Fitting a helical minibinder to a pectinesterase inhibitor domain

The chemical problem at this site was a helical surface on which aromatic and aliphatic side chains lay among polar and charged ones. A binder had to cover the greasy parts without burying polar groups that had no partner. The target was a pectinesterase inhibitor domain-containing protein from Saponaria officinalis, and the binder was a 74-residue miniprotein that met it with two helices. Every structure and outcome here came from computational prediction and assessment of the interface, with nothing measured.

Target sequence: MRQFIIYLLMVSFITSTSAINGIVSDTCMKMMKLNLYYNTPVHFCVTALNSDPRSSNATNIQQLTEISFEMDISKAKSITVTIDNLLKNTTQHDNSTREAFNYCKQIYSFVSIELTAGLKALKAKNYETAFVVADTAFQGASICQLGLTKHMIGFSTFTRENTYFMHLASISASFLFPHN

Starting binder: MEDFLSGDDIEDILEDLKDLYKPLQKLLDQIKDEIKKLADDDDDDEVEEAKEEIVRVKRFMKRVRFLYFKISKQ

Predicted structure:
């Protein structure tokens, strides 16, 4: 009786996880392992995509990649709001800090334009353009952080959000990487 | 719906891209100056890291320039 109950609990846990996101786990394991350039963990890919309820209805990599682009767009908008809020508190920042965050805001504005166009390209199955856009989004967040670092600016909350976006963009780029 | 972008919207986007390109060029120049200083001090590992930063910034600048020209031809 105890062994049967343990078996049922293990099967229920395994089947529930598999029923929800078998394709997410399989796609993340395949695509993130083959692309070490972005250095994004497989578990981040699985957790991020599973946090979006649209992933439960995905049946192929095309749909998952479209979801990842939508997540990129949404996160870029959230980061832009965060930057605007930081800039409104100008009495708490010196001019160098303000310039660095304005720089990041300009980057995220450009990245948002690119991601919107890249999602259209992806839906039209223009995978080369969609990949270039996803890579550009990753590089933009990296360059934003580089600028902050060179100004000796350490906002741990913003750095965490910016790094999270870099990892999201890397999922999109990795799923589109040409030699796959 | 396809022509909802006005001439004023296009000009605003082009100005924003120009405003982004200048700070990117300044960052690139700063990294190049750091390489000159590091090369004088024989810090080969730091020079290679800075060269990788240059590659990333240049690639991003090329994408910004590409979008500028694409939009400006509309």
């Amino acid at each position: 009786m105890r062994q049967f109950i343990i078996y049922l609990l293990m099967v229920s846990f395994i089947t529930s996880t598999s029923a929800i996101n078998g394709i997410v786990s399989d796609t993340c394991m395949k695509m993130m392992k083959l692309n070490l350039y972005y250095n994004t963990p497989v578990h981040f890919c699985v957790t991020a995509l599973n946090s979006d309820p649209r992933s439960s209805n995905a049946t192929n990599i095309q749909q998952l990649t479209e979801i990842s682009f939508e997540m990129d767009i949404s996160k870029a908008k959230s980061i832009t709001v965060t930057i605007d809020n930081l800039l409104k508190n100008t009495t708490q920042h010196d001019n160098s800090t303000r310039e660095a965050f304005n720089y990041c805001k300009q980057i995220y504005s450009f990245v948002s334009i690119e991601l919107t166009a890249g999602l259209k390209a992806l839906k039209a199955k223009n995978y080369e353009t969609a990949f270039v856009v996803a890579d550009t989004a990753f590089q933009g967040a990296s360059i934003c952080q580089l600028g902050l670092t060179k100004h000796m600016i350490g906002f741990s909350t913003f750095t965490r959000e910016n790094t999270y976006f870099m990892h999201l963009a890397s999922i999109s780029a990795s799923f589109l990487f040409p030699h796959n | 719906m396809e022509d909802f972008l006005s001439g004023d919207d296009i000009e605003d986007i082009l100005e924003d891209l120009k405003d982004l390109y200048k700070p990117l060029q300044k960052l690139l120049d700063q990294i190049k100056d750091e390489i000159k200083k590091l090369a004088d001090d024989d810090d080969d590992d730091e020079v290679e890291e800075a060269k990788e930063e240059i590659v990333r910034v240049k690639r991003f600048m090329k994408r910004v320039r590409f979008l500028y020209f694409k939009i400006s031809k509309q």

Each candidate was built on the best design so far, called the reference, and compared with it. All swaps were in the binder.

1. Q30I replaced a glutamine in the first helix that only grazed the target's Lys150. The calculation had no real preference, so the starting design remained the reference. Ile30 rested more fully against Lys150, but covering part of a flexible lysine probably offered little.

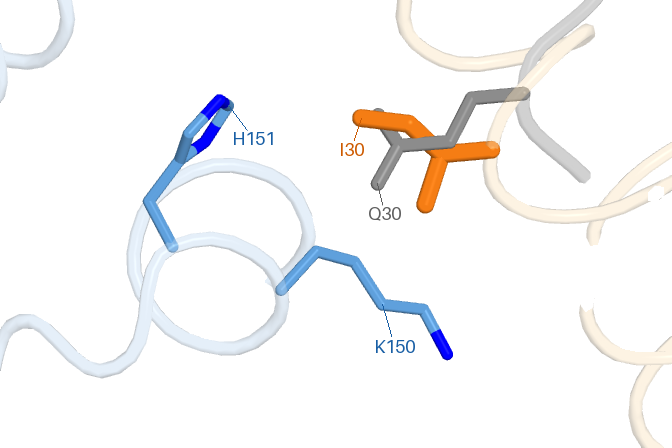
Q30I near target Lys150 and His151, with the old side chain gray, the new one orange and target residues blue. Dashes in these pictures mark polar contacts in a single prediction; the text counts only contacts that most of the models share.

2. L20K changed a first-helix leucine that lay against the target's Tyr103, Gln106, Ile107 and Phe110. This candidate was a far poorer predicted binder and was dropped. It could not be placed reliably on the target, plausibly because a charged amine was costly in such a hydrophobic spot.

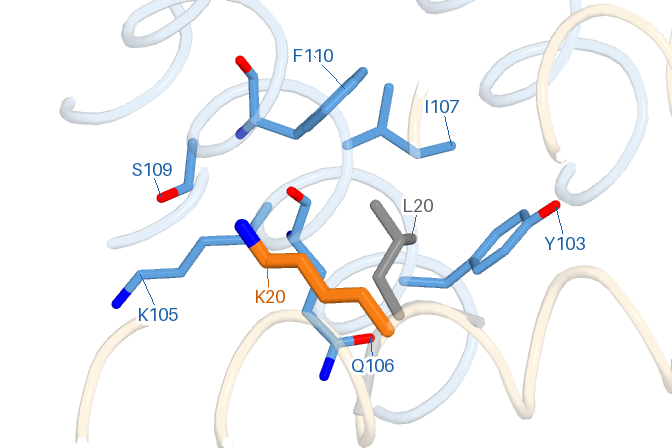
L20K laid onto the earlier pose, with target residues including Tyr103, Gln106, Ile107 and Phe110.

3. L20M changed the same leucine, while L27Y replaced one farther along the helix that touched the target's Leu146 and Lys150. The calculation strongly disfavored the pair, and the reference stood. No dependable complex emerged. Tyrosine may have been too bulky or methionine a poor fit, but this candidate could not separate the two.

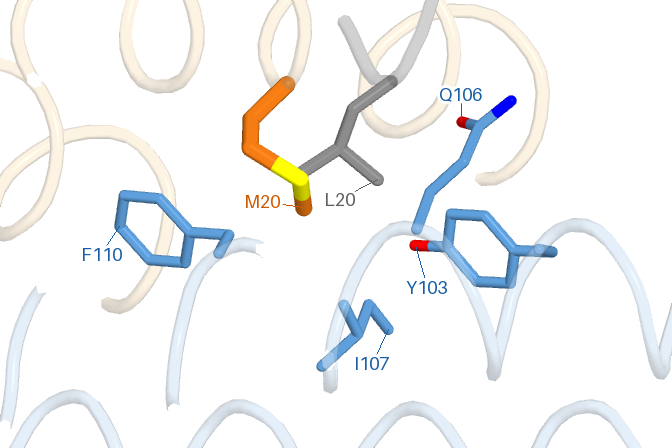
L20M with target Tyr103, Gln106, Ile107 and Phe110.

4. L27H, on its own, replaced that leucine beside the target's Leu146 and Lys150. The result was a far better predicted binder and became the reference. His27 gave up Lys150, kept Leu146, and both leaned on and hydrogen-bonded to the target's Tyr103. Its compact ring likely suited the spot by offering a flat surface and a polar partner together. Elsewhere, the backbone of binder Asp19 gained a hydrogen bond to Gln106, and binder Phe60 reached Val111.

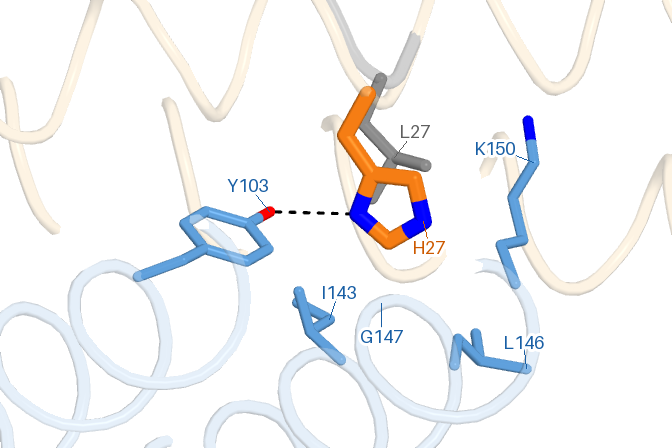
L27H with target Tyr103, Ile143, Leu146, Gly147 and Lys150.

5. R56L replaced a second-helix arginine that rested on the target's Gln139. Predicted binding was about the same, and the swap was not kept. Leu56 touched Ile143 as well as Gln139, and binder Lys26 formed a salt bridge with the target's Glu99. The contacts did not explain why these additions brought no gain.

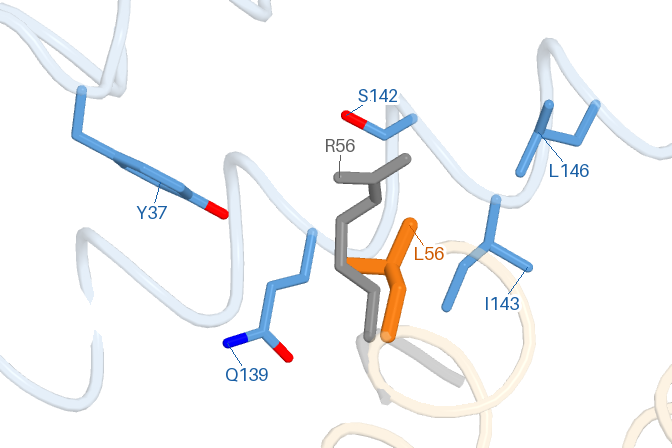
R56L with target Tyr37, Gln139, Ser142, Ile143 and Leu146.

6. R56M put methionine in place of the same arginine next to Gln139. This was neither favored nor disfavored, leaving the reference unchanged. Met56 spread across the target's Gln139, Ser142 and Ile143, while binder Leu20 lost touch with Phe110. Position 56 appeared tolerant of different side chains.

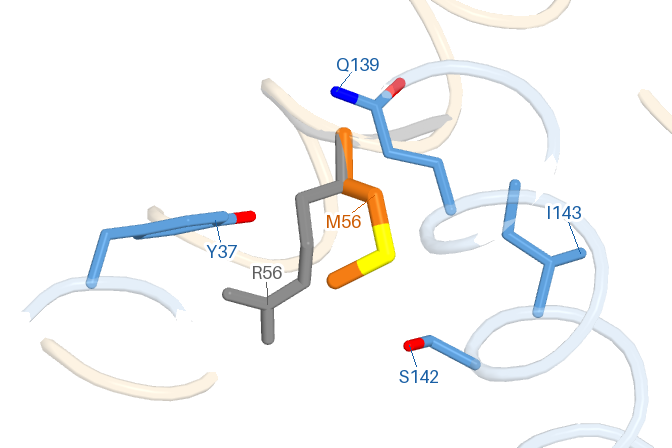
R56M with target Tyr37, Gln139, Ser142 and Ile143.

7. L17I and L20M changed two first-helix leucines: Leu17 touched the target's Phe110, and Leu20 touched Tyr103, Gln106, Ile107 and Phe110. The candidate came out level with the reference in the calculation and was set aside. Ile17 added Glu114, Met20 lost Tyr103, and the pose shifted. Binder Phe4, Leu5 and Asp16 met the target's Ala121, Ala117 and Ile113, respectively, while the second helix lost its contacts from Arg56 to Gln139, Val57 to Ile143 and Phe60 to Val111. Gains and losses may have balanced. Methionine was thus tolerated at position 20 here, which cast suspicion on Tyr27 in candidate 3, although the backgrounds differed.

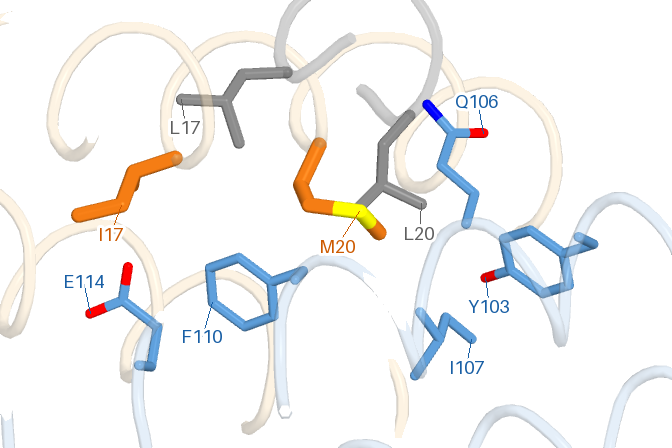
L17I and L20M with target Tyr103, Gln106, Ile107, Phe110 and Glu114.

8. D3S altered a loop aspartate that brushed the target's Lys120, and E53M a second-helix glutamate lying against Leu146. Predicted binding hardly moved, and neither swap was retained. Each new residue kept its predecessor's contact, suggesting that neither acid was essential. Binder Ile31 also reached Leu146, and Arg56 hydrogen-bonded to the target's Tyr37 and Ser142, without evident benefit.

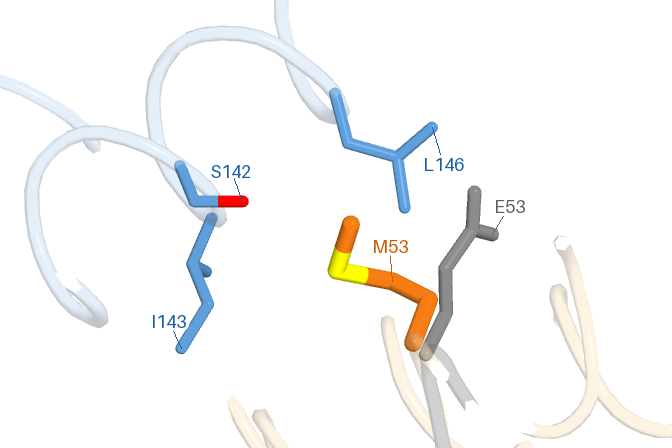
E53M with target Ser142, Ile143 and Leu146.

9. P23K and E34R both fell in the first helix, where Pro23 touched the target's Tyr103 and Glu34 by now only skimmed Lys150. The calculation favored this candidate, making it the new reference. Lys23 kept Tyr103 and added both packing and a hydrogen bond with Gln106, whereas Arg34 found no lasting partner. Binder Asp19 still hydrogen-bonded to Gln106, though no longer through its backbone. The longer reach of lysine and the removal of a mid-helix proline were plausible reasons, but neither swap was tested alone.

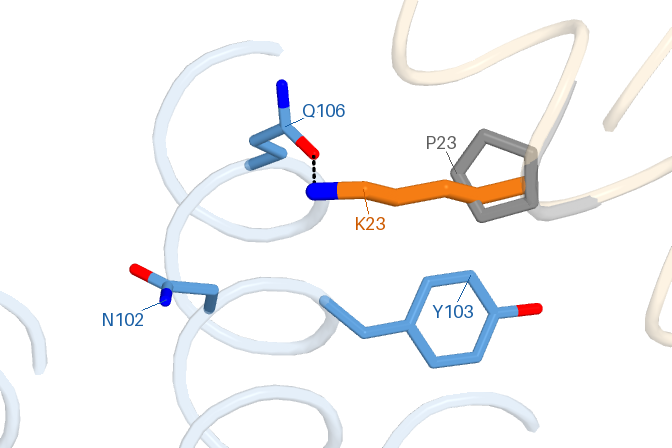
P23K with target Asn102, Tyr103 and Gln106.

10. R56M was tried on the new reference, where Arg56 still lay against the target's Gln139. It was no better or poorer as a predicted binder, so arginine stayed. Met56 again covered Gln139, Ser142 and Ile143, reinforcing the impression that extra nonpolar contact here counted for little.

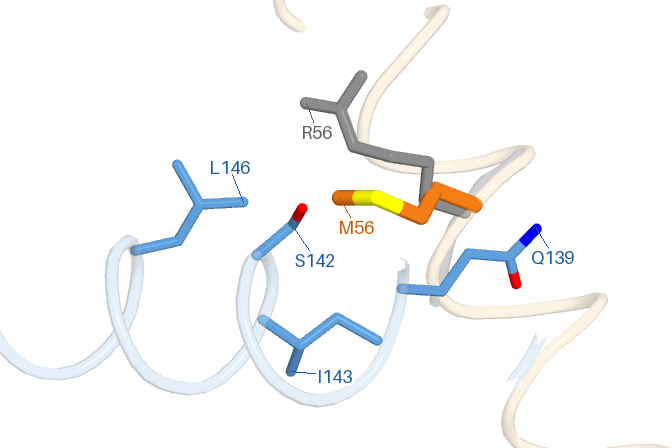
R56M with target Gln139, Ser142, Ile143 and Leu146.

11. R63F replaced a second-helix arginine that ran along the target's Phe110, Val132 and Thr136 and formed a salt bridge with Glu114. The swap was heavily disfavored by the calculation and discarded. The binder's placement became uncertain. Arginine probably suited this spot because its flexible stem covered nonpolar surface while its tip paired with the acid, which a rigid, uncharged ring could not do.

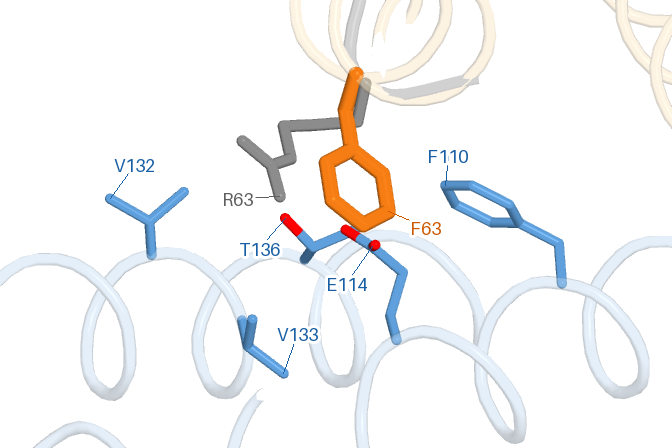
R63F laid onto the earlier pose, with target Phe110, Glu114, Val132, Val133 and Thr136.

12. F60H changed the second-helix phenylalanine nestled among the target's Ile107, Phe110, Val111, Thr136, Gln139, Gly140 and Ile143. A much poorer predicted binder resulted, and Phe60 was kept. The prediction gave no trustworthy pose. Histidine's smaller, polar ring likely filled this largely nonpolar pocket badly, unlike at position 27, where it had found a hydrogen-bond partner.

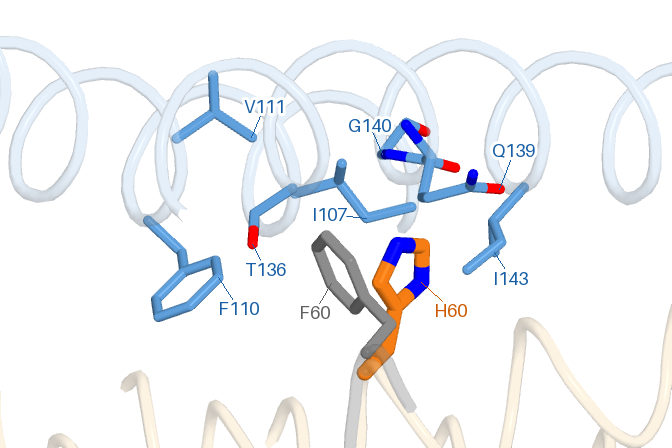
F60H laid onto the earlier pose, with target residues including Ile107, Phe110, Val111 and Ile143.

13. F4D and Q74A changed loop residues at opposite ends of the binder, neither in sustained contact with the target. The calculation was indifferent, and the reference held. Asp4 and Ala74 made no lasting contact either, which probably explained the result.

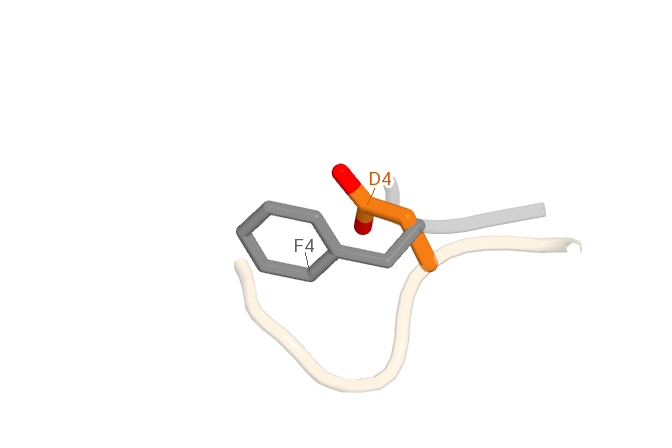
F4D, with no target residue close enough to be drawn.

14. I31T replaced a first-helix isoleucine that had no regular partner on the target. Predicted binding stayed essentially level, and the swap was left out. Thr31 also remained clear of the target. Binder Arg56 gained a hydrogen bond to Ser142, which, as in candidate 8, came with no advantage.

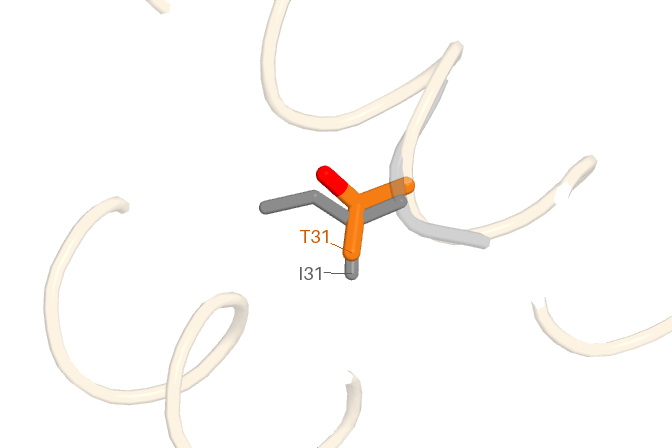
I31T, with no target residue near enough to be drawn.

15. F60Y and R63Q changed the phenylalanine in the pocket by the target's Ile107, Phe110 and Ile143, and the arginine paired with Glu114. Together they made a far poorer predicted binder and were not adopted. No reliable binding arrangement was found. The added hydroxyl may have crowded the pocket, and glutamine could not form the salt bridge, so either or both could have been responsible.

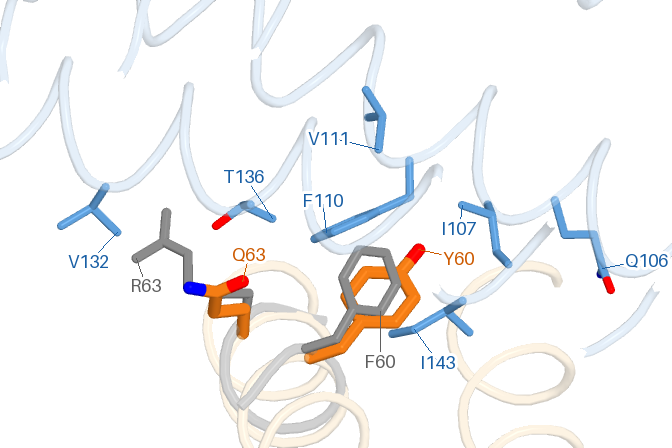
F60Y and R63Q laid onto the earlier pose, with target residues including Ile107, Phe110, Val132, Thr136 and Ile143.

The best design overall was candidate 9, carrying P23K, L27H and E34R. It was a far better predicted binder than the start, and its interface was modelled with confidence.

Final binder: MEDFLSGDDIEDILEDLKDLYKKLQKHLDQIKDRIKKLADDDDDDEVEEAKEEIVRVKRFMKRVRFLYFKISKQ

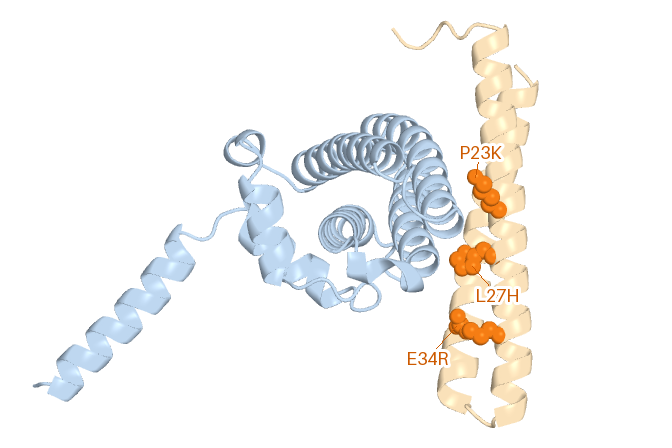
The final complex, with the target pale blue, the binder pale orange and side chains that differ from the start as orange spheres.

For this target, the predictions favored a nonpolar center: binder Phe60 in the pocket by the target's Ile107, Phe110 and Ile143, and a hydrophobic residue such as leucine at position 20. Binder Leu17, Val64 and Leu67 also covered Phe110, with Leu24 on Tyr103 and Val57 on Ile143. Around that center, the predictions favored side chains that both packed and made a polar pairing: His27 with the target's Tyr103, Arg63 with Glu114 and, less certainly, Lys23 with Gln106. Binder Arg59 also paired with the target's Asp135, but was never varied.

The swaps to avoid, by the calculation, were those that put a charge at position 20, a polar ring at 60 or an uncharged residue at 63, and possibly tyrosine at 27. The swaps tried at positions 30, 31, 53 and 56 and at the chain ends made little predicted difference, even when they added contacts.